User: What surface does this binder cover on its target, an L,D-TPase catalytic domain-containing protein from Pseudomonadota?

Target: MRIAFLFFIFLLSSCSYEKKNYSLLDVKRIYVDKSERKMFLLDDLDGTVAEYDIRLGTNPIGHKIKEGDGKTPEGKYVITWHNPQSKYYKSIRISYPNSDDRKRAAALGVSPGGDIMVHGVDFASYKHHRQKKDWTAGCIAVDNQDMDEIFYNVKDGTEITIVP

Starting binder: QPREMTEEERRMAEQLRQQQRQVLAQNPGDPNLQKQVQDMLEVVDEQEEAEDPVSAREYDTMFDHLMQIVQQAYEERQRRGGGGPPPQQ

Here is the predicted structure of the unmutated complex.
């Protein structure tokens, strides 16, 4: 009874913003540990303010070298834009390829690829995702409820560091 | 960790299935929308027997995702000059 009354009041007063008010987090940078399959949101004191399980590209070991290699990038990048209507629910873009990535790919005569995102999951991929399998072409996938928290707390220009 | 669905989760699953079936019935000529909603319906139908069922928070995001998919299909029809208004009750 009292819990139902409180939810009713919140629904009436929460007029225009997202369903569930995720905590407002003070996010300075993102840290991705590929080997642990973890993403961390860090504040201005490098304290962890959120932590998420992630899935990687189907060939997850090593830095991405070329389009189609199934690898998730390693290194320092920035978040460049937000897509609220991705086919994978929501996404934010990582600035891969950077100048070093482009130079390396050019020296090898290959395309470095691009469109590396942090994104949610579509329902065709849902079973693999829940089985904790790496399933992307190189993007970083998270649960859709985690993607909501990331999407609304991470600004364009936020640094992201991705380590092996 | 095995657990049973809560009553709230069962209610959300039932409501979501009803909306998914309505979307499928009202959009027979949109194979992309049909596949996306059918994939979602299969996930929801499997939850009664799941060892790790979908949570209430996950159902909330599934509902949002369904609404997003339907809106995208409507906007795509409008851009192609499909002519008709969206399906309505």
């Amino acid at each position: 009874m009292r819990i139902a009354f409180l939810f009713f009041i919140f629904l009436l007063s929460s007029c225009s913003y997202e369903k569930k008010n995720y905590s407002l987090l003070d996010v300075k940078r993102i840290y991705v540990d590929k080997s642990e399959r973890k993403m961390f949101l860090l504040d201005d004191l490098d304290g962890t303010v959120a932590e998420y399980d992630i899935r990687l590209g189907t060939n997850p070991i090593g830095h991405k070298i070329k389009e189609g290699d199934g690898k998730t990038p390693e290194g320092k990048y920035v978040i460049t834009w937000h897509n609220p209507q991705s086919k994978y629910y929501k996404s934010i873009r990582i600035s891969y390829p950077n100048s070093d990535d482009r130079k390396r790919a050019a020296a090898l005569g290959v395309s470095p690829g691009g469109d590396i995102m942090v994104h949610g999951v579509d329902f065709a991929s849902y079973k693999h995702h829940r089985q904790k399998k790496d399933w992307t072409a190189g993007c970083i996938a998270v649960d859709n409820q985690d993607m909501d928290e990331i999407f609304y707390n991470v600004k364009d220009g936020t640094e992201i560091t991705i380590v092996p | 960790q095995p657990r049973e669905m809560t009553e709230e989760e069962r209610r959300m699953a039932e409501q979501l299935r009803q909306q998914q079936r309505q979307v499928l019935a009202q959009n027979p000529g949109d194979p992309n929308l049909q596949k996306q909603v059918q994939d979602m319906l299969e996930v929801v139908d499997e939850q009664e027997e799941a060892e790790d069922p979908v949570s209430a928070r996950e159902y909330d995001t599934m509902f949002d995702h369904l609404m997003q998919i339907v809106q995208q299909a409507y906007e795509e029809r409008q851009r192609r000059g499909g002519g008709g208004p969206p399906p309505q009750q």

Expert: It covers a helical stretch bearing the target's Phe123, Tyr126 and Arg130, the loop from Gln85 to Tyr89, and a polar patch around Asn144 and Gln145, mainly using its second and third helices. All structures and binding outcomes here are computed predictions, not measurements.

User: The first round changes the binder's aspartate 64 to glutamate and histidine 65 to leucine. What happens?

Expert: The predicted effect is strongly negative. In the third helix, His65 lies against the target's Tyr89 and Phe123, while Asp64 sits near its like-charged Asp148. The variant cannot be placed reliably; losing a ring between aromatic neighbors may contribute.

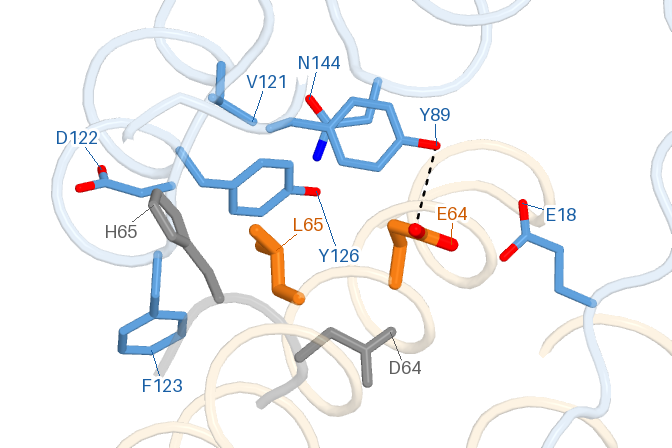
Histidine 65 to leucine and aspartate 64 to glutamate near target Tyr89 and Phe123, with old side chains gray, new ones orange and target residues blue. Throughout, dashed lines are the polar contacts of just the one model drawn; some don't hold up in repeat predictions, and the text doesn't count them.

User: What about glutamine 19 to methionine, histidine 65 to phenylalanine and glutamine 68 to arginine?

Expert: Predicted affinity increases, and this becomes the baseline. Phe65 keeps histidine's aromatic partners with a more hydrophobic ring. Arg68, also in the third helix, retains glutamine's hydrogen bonds to the target backbone at Ser86 and Tyr89 and adds Pro84, plausibly through its longer reach. Met19, in the first helix, now grazes the target's Phe10. The three replacements share the credit.

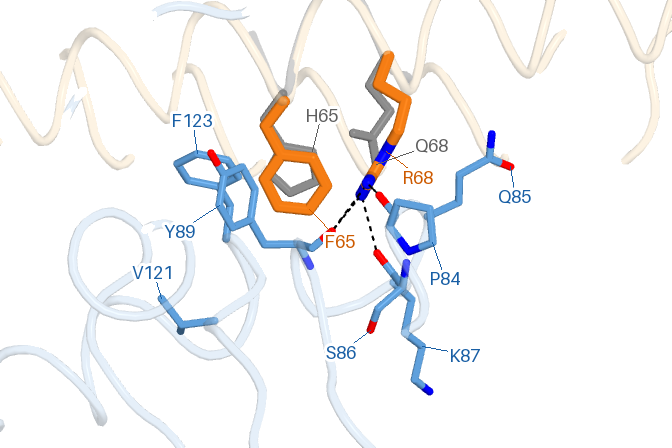
Histidine 65 to phenylalanine and glutamine 68 to arginine by target Pro84, Ser86, Tyr89 and Phe123, with the old binder overlaid on the new pose.

User: And glutamine 22 to arginine, aspartate 52 to tryptophan and methionine 67 to valine?

Expert: These are expected to reduce affinity sharply. The binder's loop residue Asp52 forms a salt bridge and backbone hydrogen bond with the target's Arg130; uncharged tryptophan keeps neither. Val67 loses methionine's contact with the target's Ser13, and the binder shifts. Position 22 has no lasting contact either way.

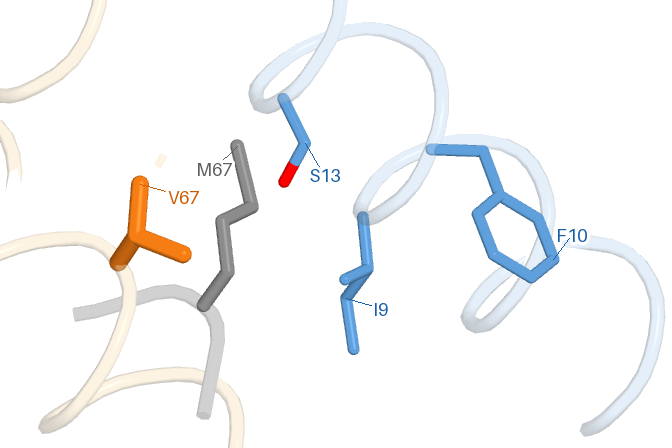
Methionine 67 to valine near target Ile9, Phe10 and Ser13.

User: How do aspartate 39 to serine, aspartate 60 to tyrosine and threonine 61 to leucine fare?

Expert: Predicted affinity decreases greatly. In the baseline, second-helix Asp39 touches the target's Phe123, while third-helix Asp60 meets its Lys19 and Thr61 nestles against its Tyr89, Asn144 and Gln145. Larger side chains might crowd that polar patch, but no dependable placement emerges to show it.

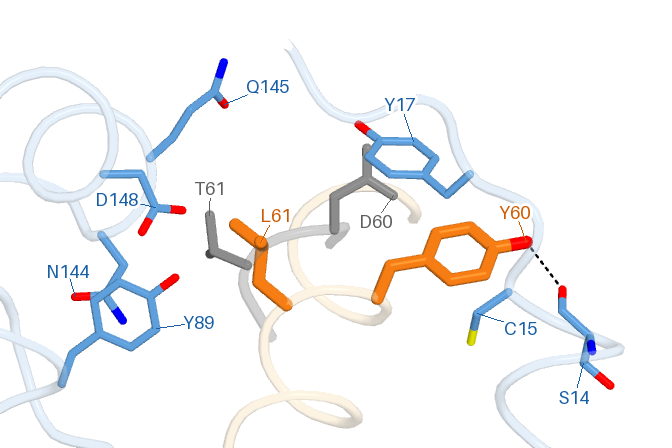
Threonine 61 to leucine and aspartate 60 to tyrosine near target Tyr89, Asn144 and Gln145.

User: Suppose we change glutamine 22 to arginine, glutamine 26 to glutamate and valine 43 to proline?

Expert: The predicted effect is very negative. The binder's Val43 rests against target Phe123 and Tyr126, and its first-helix Gln26 against target Met1 and Leu6. The variant's position is uncertain. Proline lacks the backbone hydrogen a helix needs, so it may distort the second helix.

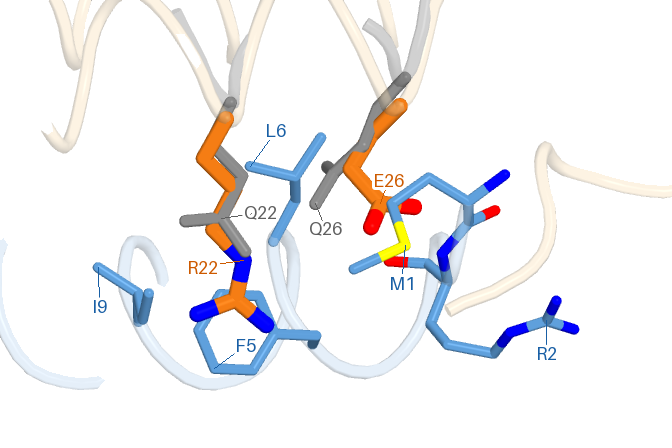
Glutamine 26 to glutamate and glutamine 22 to arginine near target Met1, Phe5 and Leu6, with the variant overlaid on the earlier pose.

User: What comes of methionine 40 to leucine, glutamate 58 to aspartate and arginine 68 to isoleucine?

Expert: Predicted affinity decreases steeply. Second-helix Leu40 preserves contact with the target's Phe123, but the binder moves. In the third helix, shorter Asp58 loses glutamate's hydrogen bond to target Tyr126 and salt bridge to Arg130. Ile68 still touches the target loop, but its hydrocarbon side chain cannot supply arginine's hydrogen bonds.

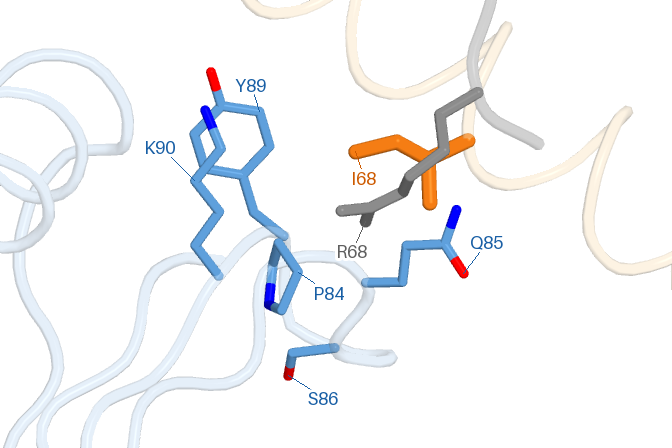
Arginine 68 to isoleucine beside target Pro84, Gln85, Ser86 and Tyr89.

User: How about valine 54 to proline, arginine 68 to glutamine and alanine 73 to serine?

Expert: This round is expected to reduce affinity. As the binder shifts, Gln68 only brushes the target's Tyr89, without arginine's backbone bonds. Pro54, in the binder's loop, gives up valine's contact with target Tyr126 and just skims Arg130. Position 73 stays uninvolved.

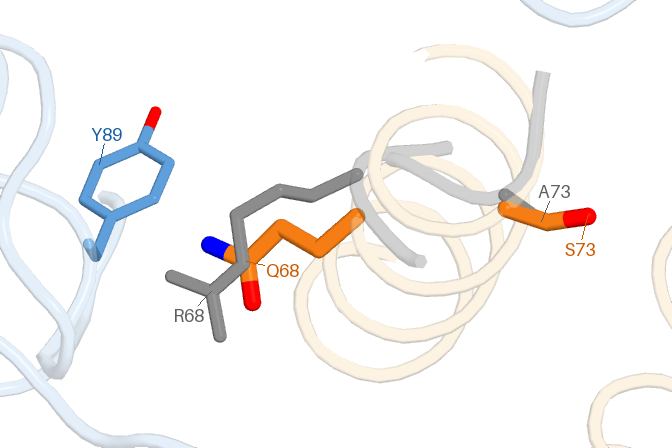
Arginine 68 to glutamine and alanine 73 to serine with target Tyr89, the old binder overlaid on the new pose.

User: And aspartate 52 to serine, methionine 62 to isoleucine and methionine 67 to glutamine?

Expert: A large decrease in affinity is predicted. Ser52 keeps the backbone bond to the target's Arg130 but has no charge for the salt bridge. In the third helix, branched Ile62 touches target Tyr126 but loses methionine's contact with Phe123, and Gln67 leaves target Ser13. The binder's Thr61 also loses its partners as the complex rearranges.

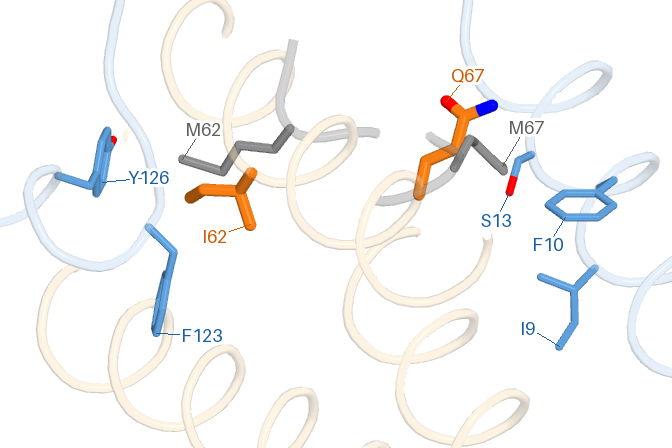
Methionine 67 to glutamine and methionine 62 to isoleucine near target Ser13, Phe123 and Tyr126.

User: What follows from aspartate 39 to glutamate, valine 54 to leucine and arginine 68 to methionine?

Expert: The predicted effect is negative. Glu39 and Leu54 keep their respective target partners, Phe123 and Tyr126. Met68 touches Tyr89 without bonding to the target backbone, suggesting that length alone cannot replace arginine's hydrogen-bond donors. The binder also slips, breaking its Glu58 bond to target Tyr126.

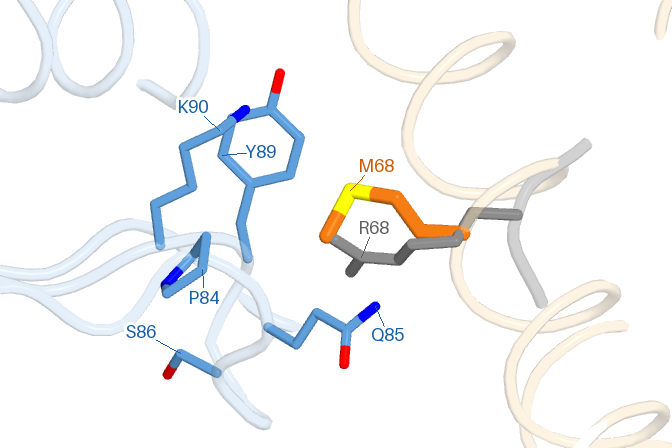
Arginine 68 to methionine beside target Pro84, Ser86 and Tyr89.

User: What about glutamate 58 to isoleucine and phenylalanine 65 to leucine?

Expert: Together they are expected to reduce affinity greatly. No trustworthy arrangement is found. Isoleucine cannot reproduce glutamate's polar bonds to target Tyr126 and Arg130, and leucine removes the ring lying against Tyr89 and Phe123. Either loss could be responsible.

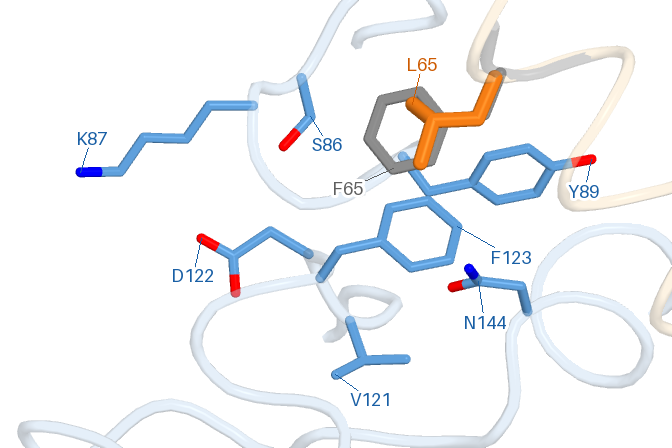
Phenylalanine 65 to leucine near target Tyr89 and Phe123, with the variant overlaid on the earlier pose.

User: And aspartate 39 to arginine, methionine 40 to alanine and methionine 62 to arginine?

Expert: Predicted affinity decreases sharply. All three original residues touch the target's Phe123, and the variant has no well-defined placement. Alanine removes hydrophobic bulk, while the arginines bring positive charge toward an aromatic patch near the target's Lys127, probably a poor match.

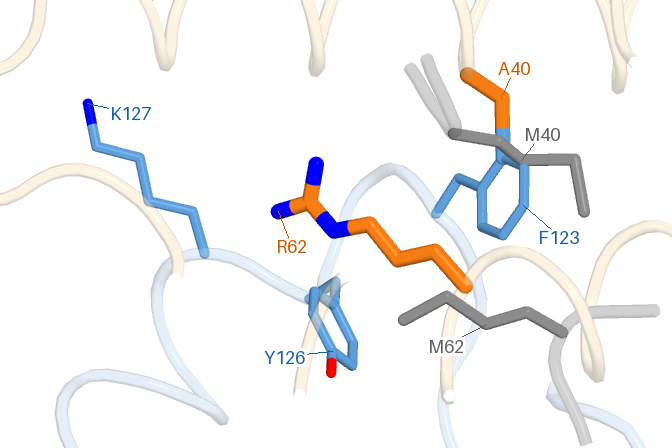
Methionine 62 to arginine and methionine 40 to alanine near target Phe123, Tyr126 and Lys127.

User: How do arginine 21 to glutamine, aspartate 60 to methionine and methionine 62 to phenylalanine fare?

Expert: The predicted effect is positive, making this the baseline. Phe62 meets the target's Phe123 and Tyr126 as methionine does, perhaps fitting better with a flat ring. Met60 trades target Lys19 for glancing contact with Ser16 and Glu18; position 21 stays off the interface. The binder resettles: its Ser55 bonds to target Gln145, and its Glu58 lies against Tyr126 but gives up the Arg130 salt bridge. No single replacement is isolated.

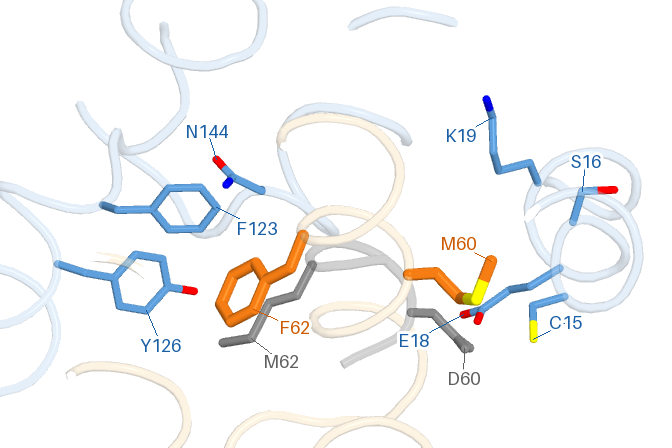
Methionine 62 to phenylalanine and aspartate 60 to methionine near target Ser16, Glu18, Phe123 and Tyr126.

User: What of glutamine 26 to asparagine, glutamate 58 to glycine and phenylalanine 63 to tyrosine?

Expert: The predicted effect is heavily negative. The binder's Gln26 and Phe63 make only light contacts, whereas its Glu58 hydrogen-bonds to target Tyr126 and the backbone of Asn144 and Gln145. Glycine removes that side chain and tends to loosen helices, making it the likeliest cause, though the variant cannot be positioned with confidence.

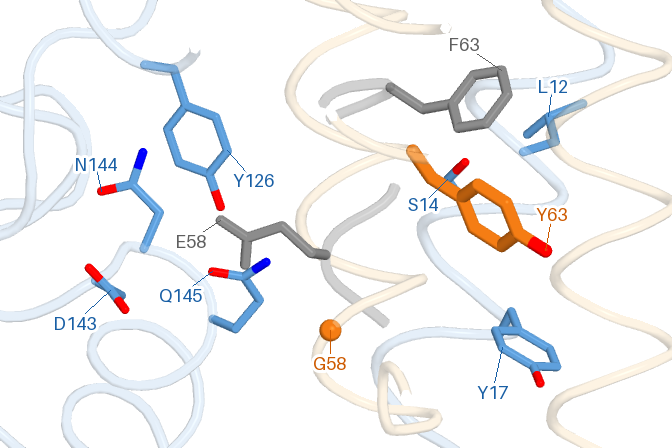
Glutamate 58 to glycine and phenylalanine 63 to tyrosine near target Leu12, Tyr126, Asn144 and Gln145.

User: Suppose we change glutamine 20 to leucine, asparagine 27 to leucine and phenylalanine 62 to leucine?

Expert: Predicted affinity decreases. Positions 20 and 27 make no lasting target contact, and Leu62 retains the target's Phe123 and Tyr126. The smaller side chain may seat the binder differently, since its Val43 loses target Tyr126 and its Ser55 loses Gln145.

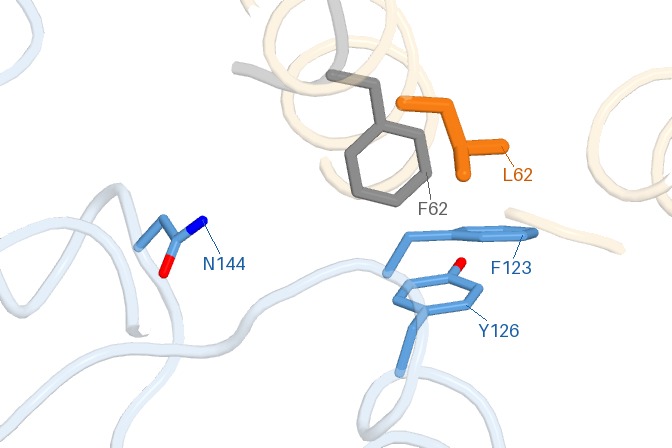
Phenylalanine 62 to leucine beside target Phe123 and Tyr126.

User: And glutamine 20 to leucine with methionine 40 to leucine?

Expert: The pair is expected to enhance affinity and becomes the baseline. First-helix Leu20 stays off the target, Leu40 takes over methionine's contact with target Phe123, and the binder's Glu46 gains a salt bridge to target Lys127. Less flexible leucine might fit more snugly, but the contacts explain little. Each replacement also appears in an earlier losing round, so the accompanying changes evidently matter.

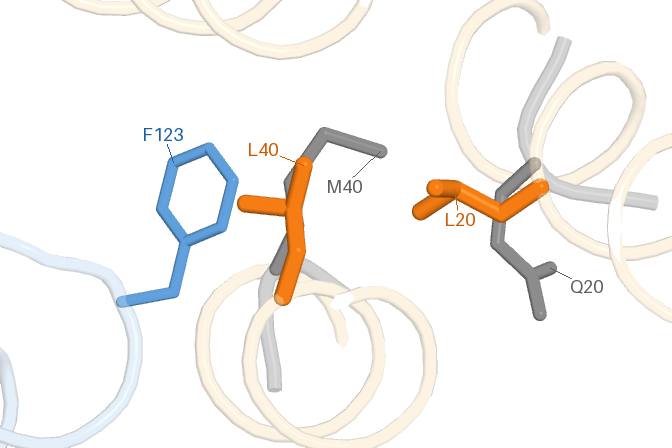
Methionine 40 to leucine and glutamine 20 to leucine, with target Phe123.

User: What about leucine 40 to methionine and phenylalanine 65 to histidine?

Expert: The predicted effect is negative. Both restored residues keep their aromatic partners, and His65 adds a bond to the target's Lys87 backbone. However, the binder shifts, its Ser55 loses target Gln145, and its Arg68 approaches the like-charged target Lys90. The more hydrophobic pair seems to suit this patch better.

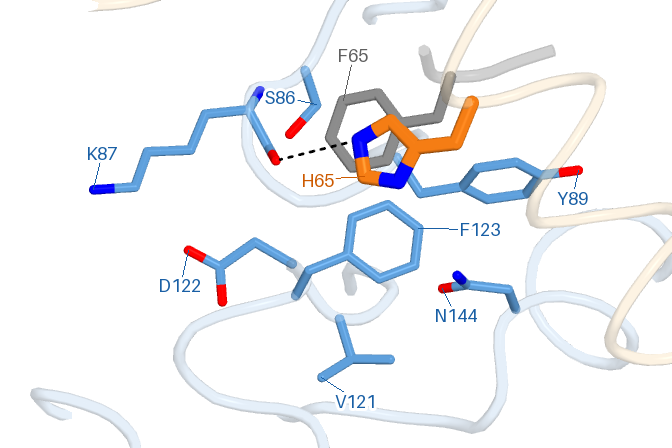
Phenylalanine 65 to histidine near target Lys87, Tyr89 and Phe123.

User: Which design is best overall, and what does this target want?

Expert: The standing baseline is best, with a confidently modelled interface and much higher predicted affinity than the start. It carries Met19, Leu20, Gln21, Leu40, Met60, Phe62, Phe65 and Arg68.

Final binder: QPREMTEEERRMAEQLRQMLQQVLAQNPGDPNLQKQVQDLLEVVDEQEEAEDPVSAREYMTFFDFLMRIVQQAYEERQRRGGGGPPPQQ

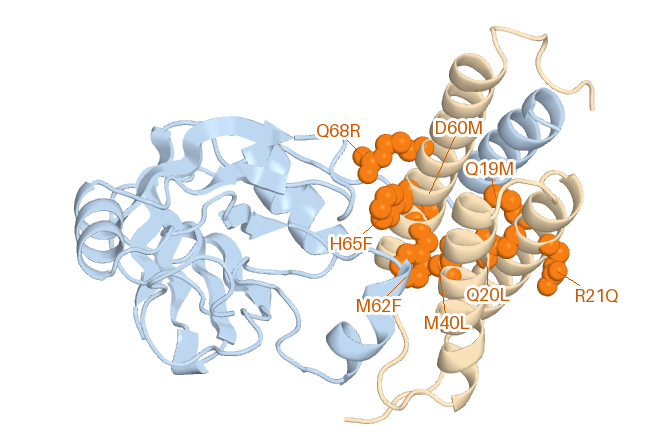
The final complex, with the target pale blue, the binder pale orange and side chains that differ from the start as orange spheres.

The predictions favor hydrophobic cover for the target's Tyr89, Phe123 and Tyr126, supplied by the binder's Leu40, Val43, Val54, Phe62 and Phe65. Around it, they favor specific polar partners: the binder's Arg68 donating hydrogen bonds to the target's loop backbone, Glu58 reaching Tyr126 and the Asn144 backbone, small Thr61 beside Gln145, and acidic Glu46 and Asp52 facing Lys127 and Arg130.

Because the replacements come in groups, individual preferences remain inferences. The predictions disfavor shortening Glu58, removing the charge at 52, replacing Arg68, putting leucine at 65, placing proline in the second helix, or bringing arginines against the target's Phe123.